Nanobody replacements against a BppU N-terminal domain-containing protein

The target was a BppU N-terminal domain-containing protein from an Acidobacteriota bacterium, possibly a single domain of it.

Target sequence: MPAGIYNFTCDQGATFERVIEITNYDDSIVDLSGKTGRMQVRKDIESASALIELTTENNRMTFDSNAGSITLLISAADTAALQFSGIYDLEVVSSDGTVDRVLQGIFDLDENVTT

Starting nanobody, numbered sequentially along the chain: EVQLQASGGGLVQAGGSLRLSCAASGRTDSIYAMAWFRQAPGKEREFVTAIVLVDGIRSYTDSVKGRFTISRDNAKNTVYLEMNSLKPEDTAVYYCATLVDGLYKDVFIAGDYDYWGQGTQVTVSS

The predicted pose of the binder on its target:
């Protein structure tokens, strides 16, 4: 299943919080039970390191298995430290090691004029 | 050009439910996403929920997660907002909006939306 294109705008210095519900072709909720997630934002595909990483293990990503939703969270301190826009994908990892790339797109940093 | 007609608002007790609808007409074949925003008196318009029509990916503001559900009827070019467990802080004018071209646009950003409905008042009393 190809990754859905979904762009984000992150206001530098503000808390970034997004709730996204992924659905199957029949509009049923995707089963996230027992799965983990990771999202890397990179300046470009060849960058050696991520600008920021969101995972179900670092408090920047939460799955609601009953609702099929993914919550993304970056603190205001962490968004203030970001300096570049990037591209991202979001992967869901099953317990058997299967990796599904469910979202991809632009992560656009809106730089803070007032500091 | 797209015209949007929102309806279904009203007065409801806290804990109650309402269902809003937004019907699109005009050049509807180019719509990428449809969304609901709301504006309480003295506050900025805020994102509530959106659906991307091609793949059904839905988004919600955190405060309505689990209480509000967006759905669509593509045959009628209509989206619905099912609102449950309503709270007084949900009181606002609810606006429907469409985003025509999704390239480089973010469904959470009001300024990225191309066409707006006139709004429907939702009032939640204690």
């Amino acid at each position: 299943m190809p990754a859905g294109i979904y762009n984000f705008t992150c206001d530098q210095g503000a808390t970034f919080e997004r709730v996204i519900e992924i659905t199957n072709y029949d509009d049923s909720i995707v089963d996230l039970s027992g799965k983990t997630g990771r999202m890397q934002v990179r300046k470009d595909i060849e960058s050696a390191s991520a600008l920021i990483e969101l995972t179900t293990e670092n408090n920047r990503m939460t799955f609601d298995s009953n609702a099929g939703s993914i919550t993304l969270l970056i603190s205001a301190a962490d968004t203030a430290a970001l300096q570049f826009s990037g591209i991202y994908d979001l992967e869901v990892v099953s317990s058997d090691g299967t990796v599904d790339r469910v979202l991809q797109g632009i992560f656009d940093l809106d730089e803070n004029v007032t500091t | 050009e797209v015209q949007l007609q929102a309806s279904g608002g009203g007065l409801v007790q806290a804990g109650g439910s309402l269902r809003l609808s937004c019907a699109a007409s005009g050049r509807t074949d180019s719509i990428y996403a449809m969304a609901w925003f709301r504006q309480a008196p003295g506050k900025e318009r805020e994102f509530v929920t959106a659906i991307v029509l091609v793949d059904g990916i839905r988004s919600y503001t955190d405060s309505v997660k689990g209480r509000f559900t967006i759905s669509r009827d593509n045959a009628k070019n209509t989206v619905y907002l099912e609102m449950n467990s309503l709270k007084p802080e949900d009181t606002a004018v609810y606006y429907c909006a469409t985003l025509v071209d999704g390239l480089y646009k973010d469904v959470f950003i009001a300024g990225d939306y191309d066409y707006w409905g006139q709004g429907t008042q939702v009032t939640v009393s204690s």

All structures and binding effects below were computed rather than measured, and experiments might show otherwise.

1. Replacing Phe108 to Trp in the nanobody's CDR3 was predicted to boost binding over the starting sequence. Phe108 had packed against target Tyr6, Arg18 and Ile20, whereas Trp108 kept only Arg18. Elsewhere, binder Ile57 gained packing on target Gly4 and Leu103, and binder Asp62 stopped packing on the like-charged target Glu17. The benefit may therefore have come from a resettling of the interface. This design became the reference, the best so far, on which the next was built.

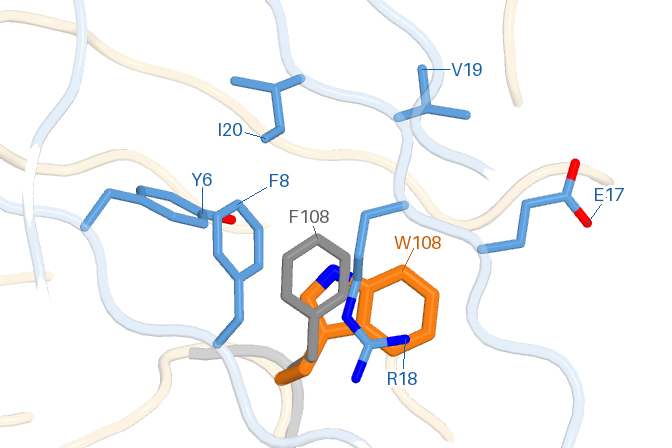
Phe108 to Trp near target Tyr6, Arg18 and Ile20, with the old side chain in gray, the new one in orange and target residues in blue. These views use one predicted model apiece and draw its polar contacts as dashes; the text goes by what most predictions agree on, which may be fewer bonds.

2. Binder Leu103 to Glu, in CDR3, was predicted to be neutral. Leucine had only grazed Asn7 in a target loop, and Glu103 formed a backbone hydrogen bond to it. That bond brought no evident net gain, and the reference was kept.

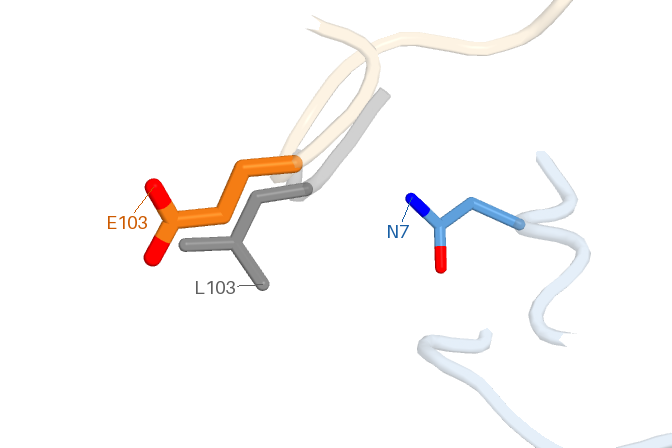
Binder Leu103 to Glu beside target Asn7.

3. With binder Leu103 to His, predicted affinity was essentially unchanged. Histidine, like leucine, made only marginal contact with target Asn7, suggesting that the side chain here contributed little. The replacement was not retained.

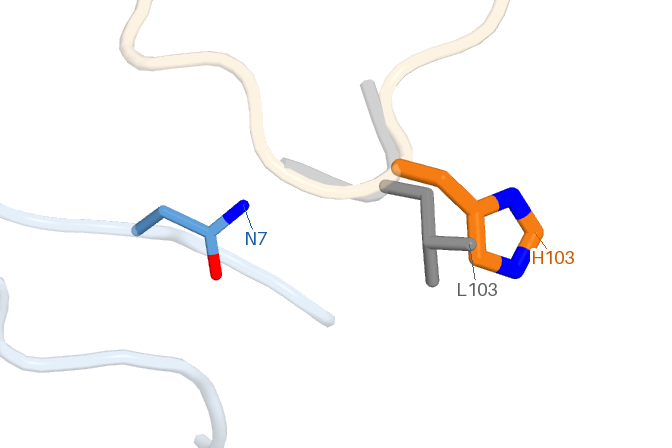
Binder Leu103 to His beside target Asn7.

4. The design combining Arg58 to Met in CDR2 with Lys105 to Ile in CDR3 scored far below the reference and yielded no reliable complex. Arg58 had packed on target Glu21 and paired with it backbone to backbone, while Lys105 had made a backbone hydrogen bond to target Asn7. Both replacements removed a positive charge facing an acidic target, but their effects could not be separated. Both were discarded.

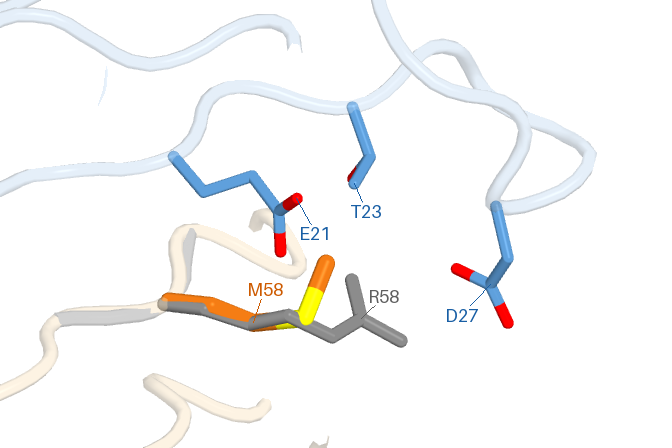
Arg58 to Met, laid onto the earlier design's pose, with target Glu21, Thr23 and Asp27.

5. Ile57 to Gln in CDR2, together with Lys105 to Ile, was predicted to be highly damaging. The binder could not be placed with confidence. Ile57 had rested on target Gly4, Tyr6 and Leu103, a largely nonpolar patch that a polar amide might suit poorly. However, this design shared its Lys105 replacement with design 4, so that change could also have been responsible. The reference stood.

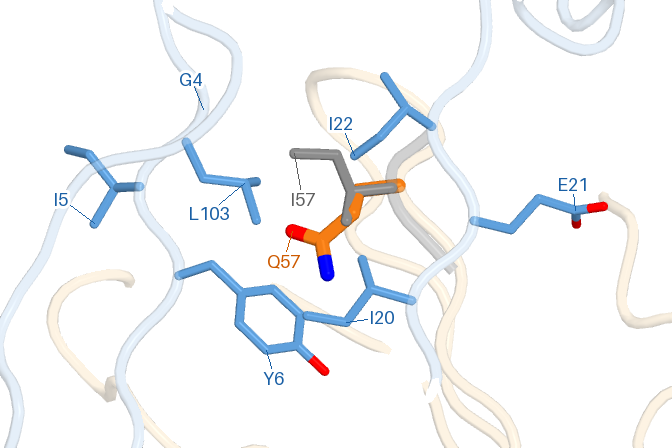
Ile57 to Gln, superimposed on the earlier design's pose, with target Gly4, Tyr6, Ile22 and Leu103.

6. Predicted affinity increased with binder Leu103 to Gly and Trp108 to Glu, both in CDR3. Glu108 preserved the packing on target Arg18 and added a salt bridge to it, and binder Asp106 formed one too. Gly103 made a backbone hydrogen bond to target Asn7, while Lys105 lost its own. Asp106 also gave up a hydrogen bond to target Thr9, though it still bonded to that residue's backbone. In the framework, Lys65 gained a hydrogen bond to target Thr71, and Asp62 again packed on target Glu17. Charge pairing around Arg18 was a plausible source of the gain, but neither replacement was tested alone. Both were carried into the new reference.

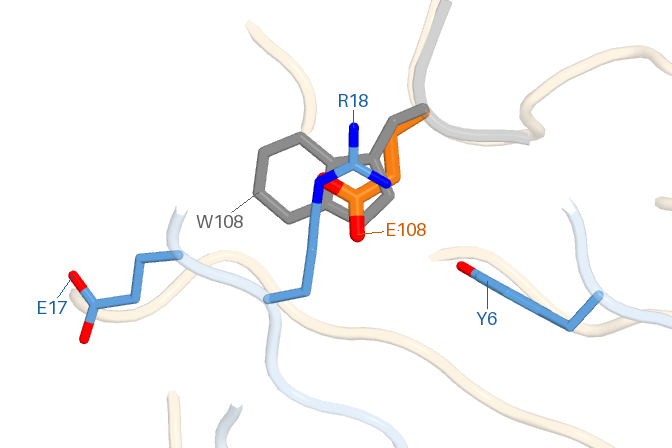
Trp108 to Glu with target Tyr6, Glu17 and Arg18.

7. Ser59 to Ile, in CDR2, was predicted to diminish binding sharply. Serine had hydrogen-bonded to target Tyr6, and no dependable pose emerged with isoleucine. The branched, nonpolar side chain could not supply that bond and may have crowded the site. Ser59 was kept.

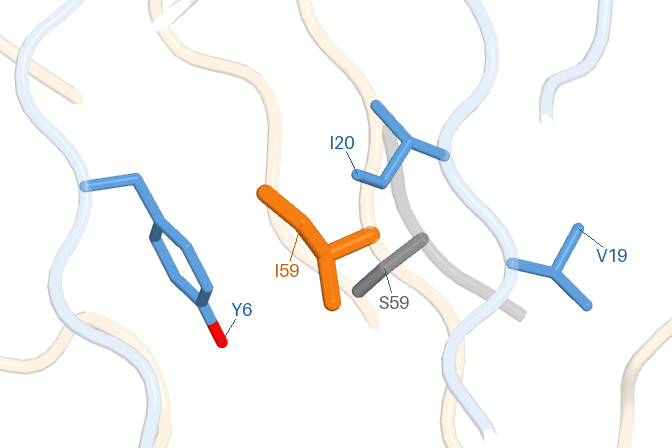
Ser59 to Ile with target Tyr6, Val19 and Ile20.

8. Ser59 to Arg scored far below the reference. Arg59 packed on target Tyr6, Arg18, Val19 and Ile20 and bonded to the Val19 backbone, but it lost the hydrogen bond to Tyr6 and brought positive charge close to Arg18. The neighboring binder Tyr60 lost its backbone pairing with Val19 and its hydrogen bond to target Glu21. New contacts elsewhere, including binder Asp55 with target Gly4 and binder Asn74 with target Tyr25, did not compensate. Together with design 7, this suggested that the site needed a small polar residue, and serine again stayed.

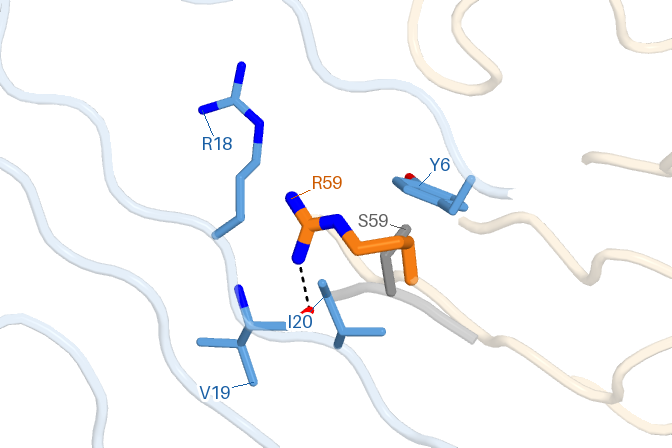
Ser59 to Arg with target Tyr6, Arg18, Val19 and Ile20.

9. On its own, Ile57 to Glu was predicted to be strongly deleterious, and the complex could not be modelled reliably. The replacement would have put a carboxylate where isoleucine covered target Gly4, Tyr6 and Leu103. Losing nonpolar packing while partly burying a charge was a likely cause, consistent with the glutamine of design 5. Ile57 was retained.

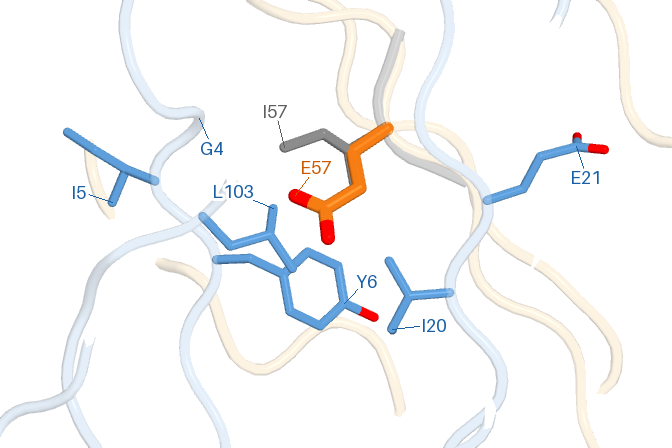
Ile57 to Glu, laid onto the earlier design's pose, with target Gly4, Tyr6 and Leu103.

10. Predicted affinity decreased steeply for Asp55 to Glu in CDR2 combined with Asp106 to Ser in CDR3. No convincing binding mode was found. Asp55 had only brushed target Gly4, Ile5 and Thr23. Asp106, by contrast, had packed along target Asn7, Phe8 and Thr9, bonded to the Thr9 backbone and formed a salt bridge with Arg18. Its loss seemed the likelier cause, although the pair did not establish this. Neither change was adopted.

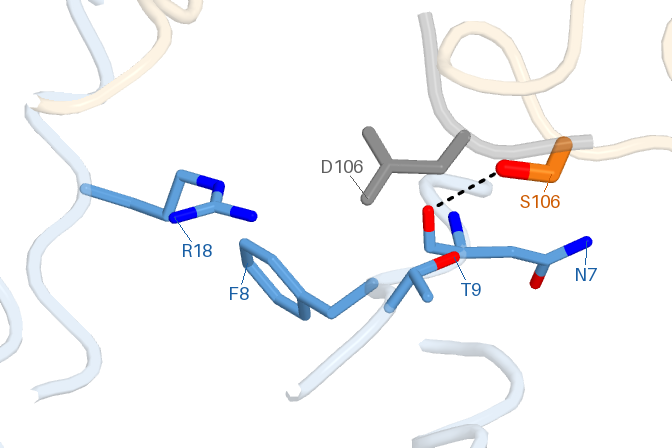
Asp106 to Ser with target Asn7, Phe8, Thr9 and Arg18.

11. Arg58 to Ser with Glu108 to Pro was predicted to be severely damaging and left the pose uncertain. In the current reference, Arg58 supplemented its backbone pairing and packing with a salt bridge to target Glu21 and a hydrogen bond to target Thr23. Glu108 was paired with target Arg18. The design thus removed a complementary charge from both CDR2 and CDR3, and proline may also have distorted the latter loop. The reference was unchanged.

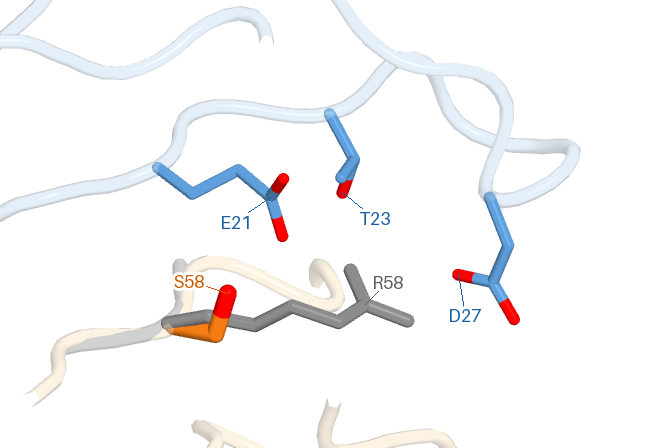
Arg58 to Ser, placed on the earlier design's pose, with target Glu21, Thr23 and Asp27.

12. The single replacement Asp106 to Asn scored far below the reference, with no trustworthy pose. Asparagine has nearly the shape of aspartate but lacks its charge. The result suggested that the carboxylate itself mattered, through the salt bridge to target Arg18, the hydrogen bond to the target Thr9 backbone, or both. Aspartate was kept.

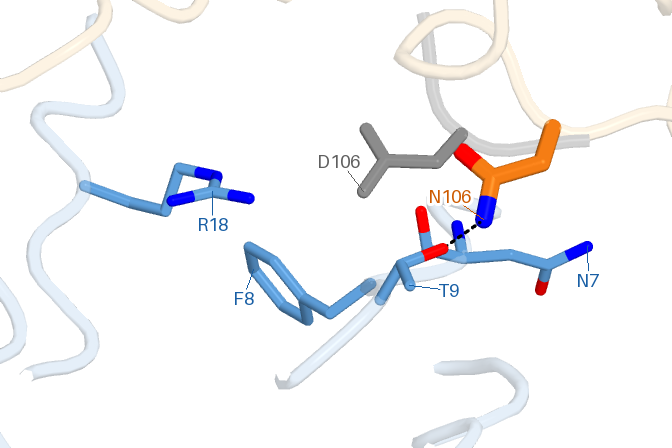
Asp106 to Asn with target Asn7, Phe8, Thr9 and Arg18.

13. Val52 to Pro and Gly56 to Leu, both in CDR2, were together predicted to diminish binding greatly. Val52 had packed on target Tyr6, whereas Pro52 made no stable contact with the target. Leu56 maintained a backbone hydrogen bond with target Thr23 and added packing on Thr23, Asn24 and Tyr25. This extra contact may have been outweighed by the loss at Tyr6 or by strain in the loop, since both new residues allow fewer backbone conformations. The pair was dropped.

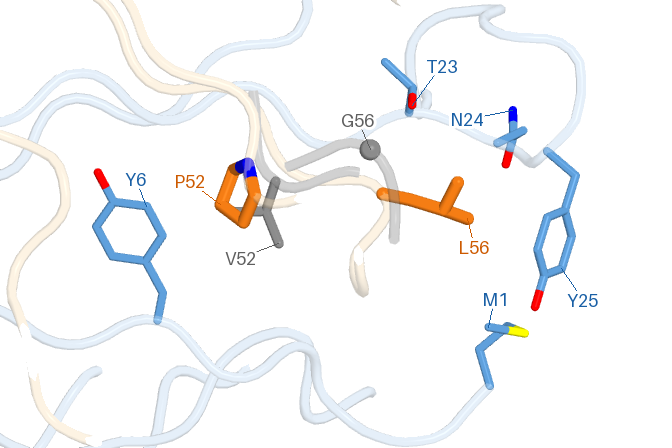
Gly56 to Leu and Val52 to Pro with target Tyr6, Thr23, Asn24 and Tyr25.

14. With Asp106 to Thr, predicted affinity decreased heavily and the binder's position became unreliable. Threonine could in principle hydrogen-bond near target Thr9, but it could not form a salt bridge with target Arg18. As with serine and asparagine, polarity without charge appeared insufficient, and the reference remained in place.

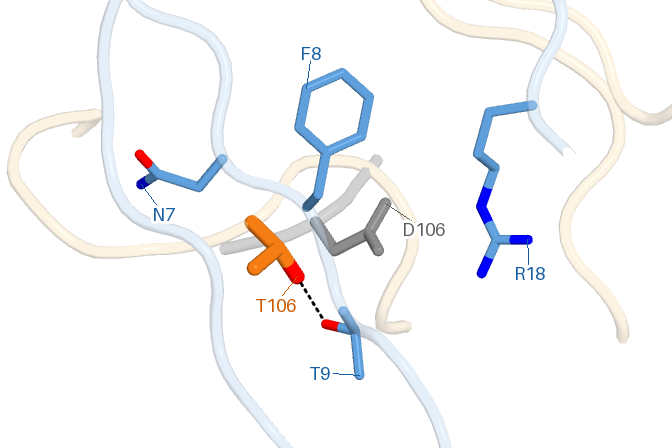
Asp106 to Thr with target Asn7, Phe8, Thr9 and Arg18.

15. Gly56 to Val in CDR2 with Tyr104 to Ile in CDR3 was predicted to be deleterious, though less so than design 13. Val56 lost the backbone hydrogen bond to target Thr23 and only skimmed that residue. Ile104 still packed on target Ile106, as tyrosine had, and binder Asp55 gained packing on target Gly4. A branched residue may have fitted poorly in glycine's place, but the lost aromatic ring at 104 could also have contributed. Neither replacement was retained.

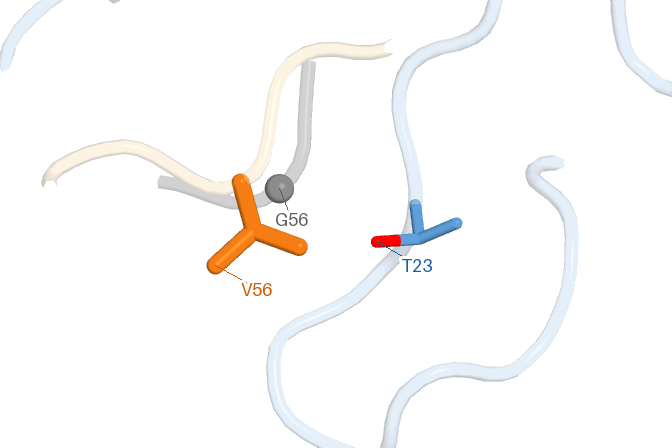
Gly56 to Val beside target Thr23.

16. The pairing of Arg58 to Thr with Ile109 to Val in CDR3 scored far below the reference and gave no credible complex. Threonine lacked the length and charge with which Arg58 engaged target Glu21 and Thr23. Valine only shortened a side chain that had packed on target Thr9, so it was the milder change chemically, though its effect was not isolated. Both were set aside.

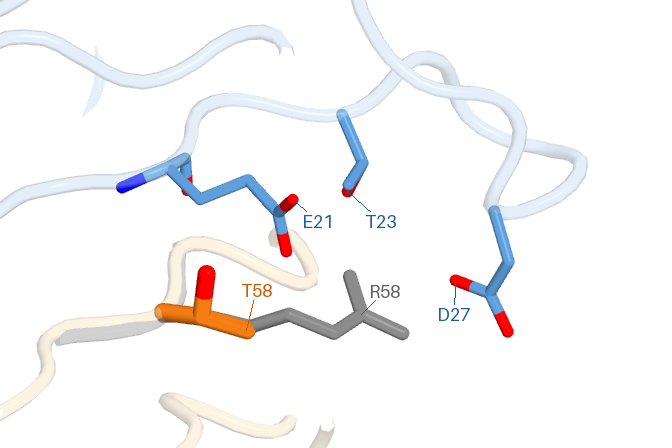
Arg58 to Thr, laid onto the earlier design's pose, with target Glu21, Thr23 and Asp27.

17. Asp106 to Pro was predicted to be very damaging, again without a well-defined pose. Proline removed the carboxylate that had engaged target Thr9 and Arg18, and it would also have constrained the CDR3 backbone alongside target Asn7 and Phe8. Asp106 stayed.

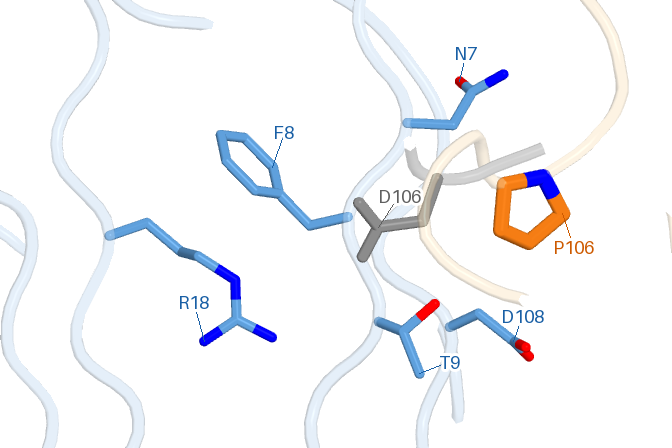
Binder Asp106 to Pro with target Asn7, Phe8, Thr9, Arg18 and Asp108.

18. Predicted affinity decreased sharply with Arg58 to Ser and Tyr104 to Phe, and no reliable pose was obtained. Phenylalanine preserved the ring that had packed on target Ile106, while serine gave up the charge that paired with target Glu21. Every design lacking Arg58 had fared similarly whatever the accompanying change, which implicated the arginine, although it was never replaced alone. The reference was kept.

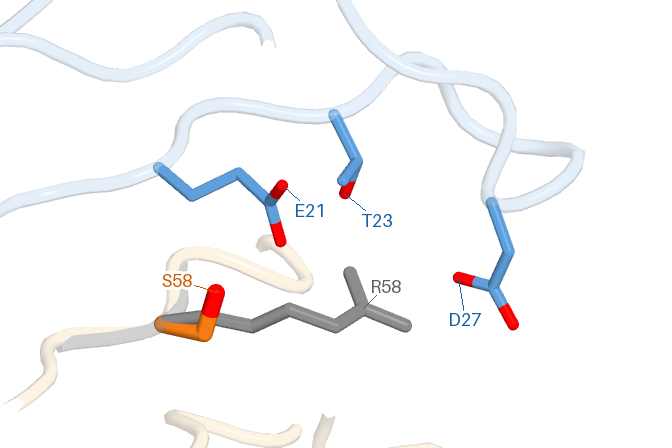
Arg58 to Ser, superimposed on the earlier design's pose, with target Glu21, Thr23 and Asp27.

Design 6 was the best overall. It differed from the starting nanobody by Leu103 to Gly and Phe108 to Glu, the latter reached by way of tryptophan. It was predicted to bind far better than the start, with moderate confidence in the modelled interface.

Final nanobody: EVQLQASGGGLVQAGGSLRLSCAASGRTDSIYAMAWFRQAPGKEREFVTAIVLVDGIRSYTDSVKGRFTISRDNAKNTVYLEMNSLKPEDTAVYYCATLVDGGYKDVEIAGDYDYWGQGTQVTVSS

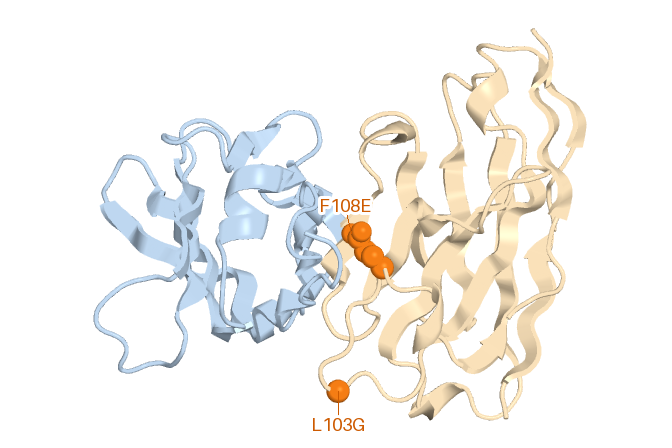
The whole final complex, with the target in pale blue, the binder in pale orange and side chains that differ from the start as orange spheres.

The predictions favored a binder that paired its backbone with the target strand from Val19 to Thr23, through Tyr60, Arg58 and Gly56, and matched the charges on either side. Target Glu21 was best met by the long, positive Arg58, and target Arg18 by the acidic Asp106 and Glu108. Asp106 was the clearest requirement, whereas position 108 had also accommodated aromatic residues. Around target Tyr6, the predictions favored nonpolar side chains at binder positions 52, 57 and 107 and a small hydrogen-bonding serine at 59. Binder Tyr104 and Ile109 added packing on target Ile106 and Thr9, and framework Arg72 paired with target Asp27. Binder position 103 tolerated varied chemistry.

The changes to avoid, on these predictions, were removal of the charge at binder position 106, bulk at 59, especially positive charge near target Arg18, and a negative charge at 57. Evidence from paired replacements, and therefore less certain, also argued against removing Arg58, enlarging Gly56, or placing proline at 52 or isoleucine at 105.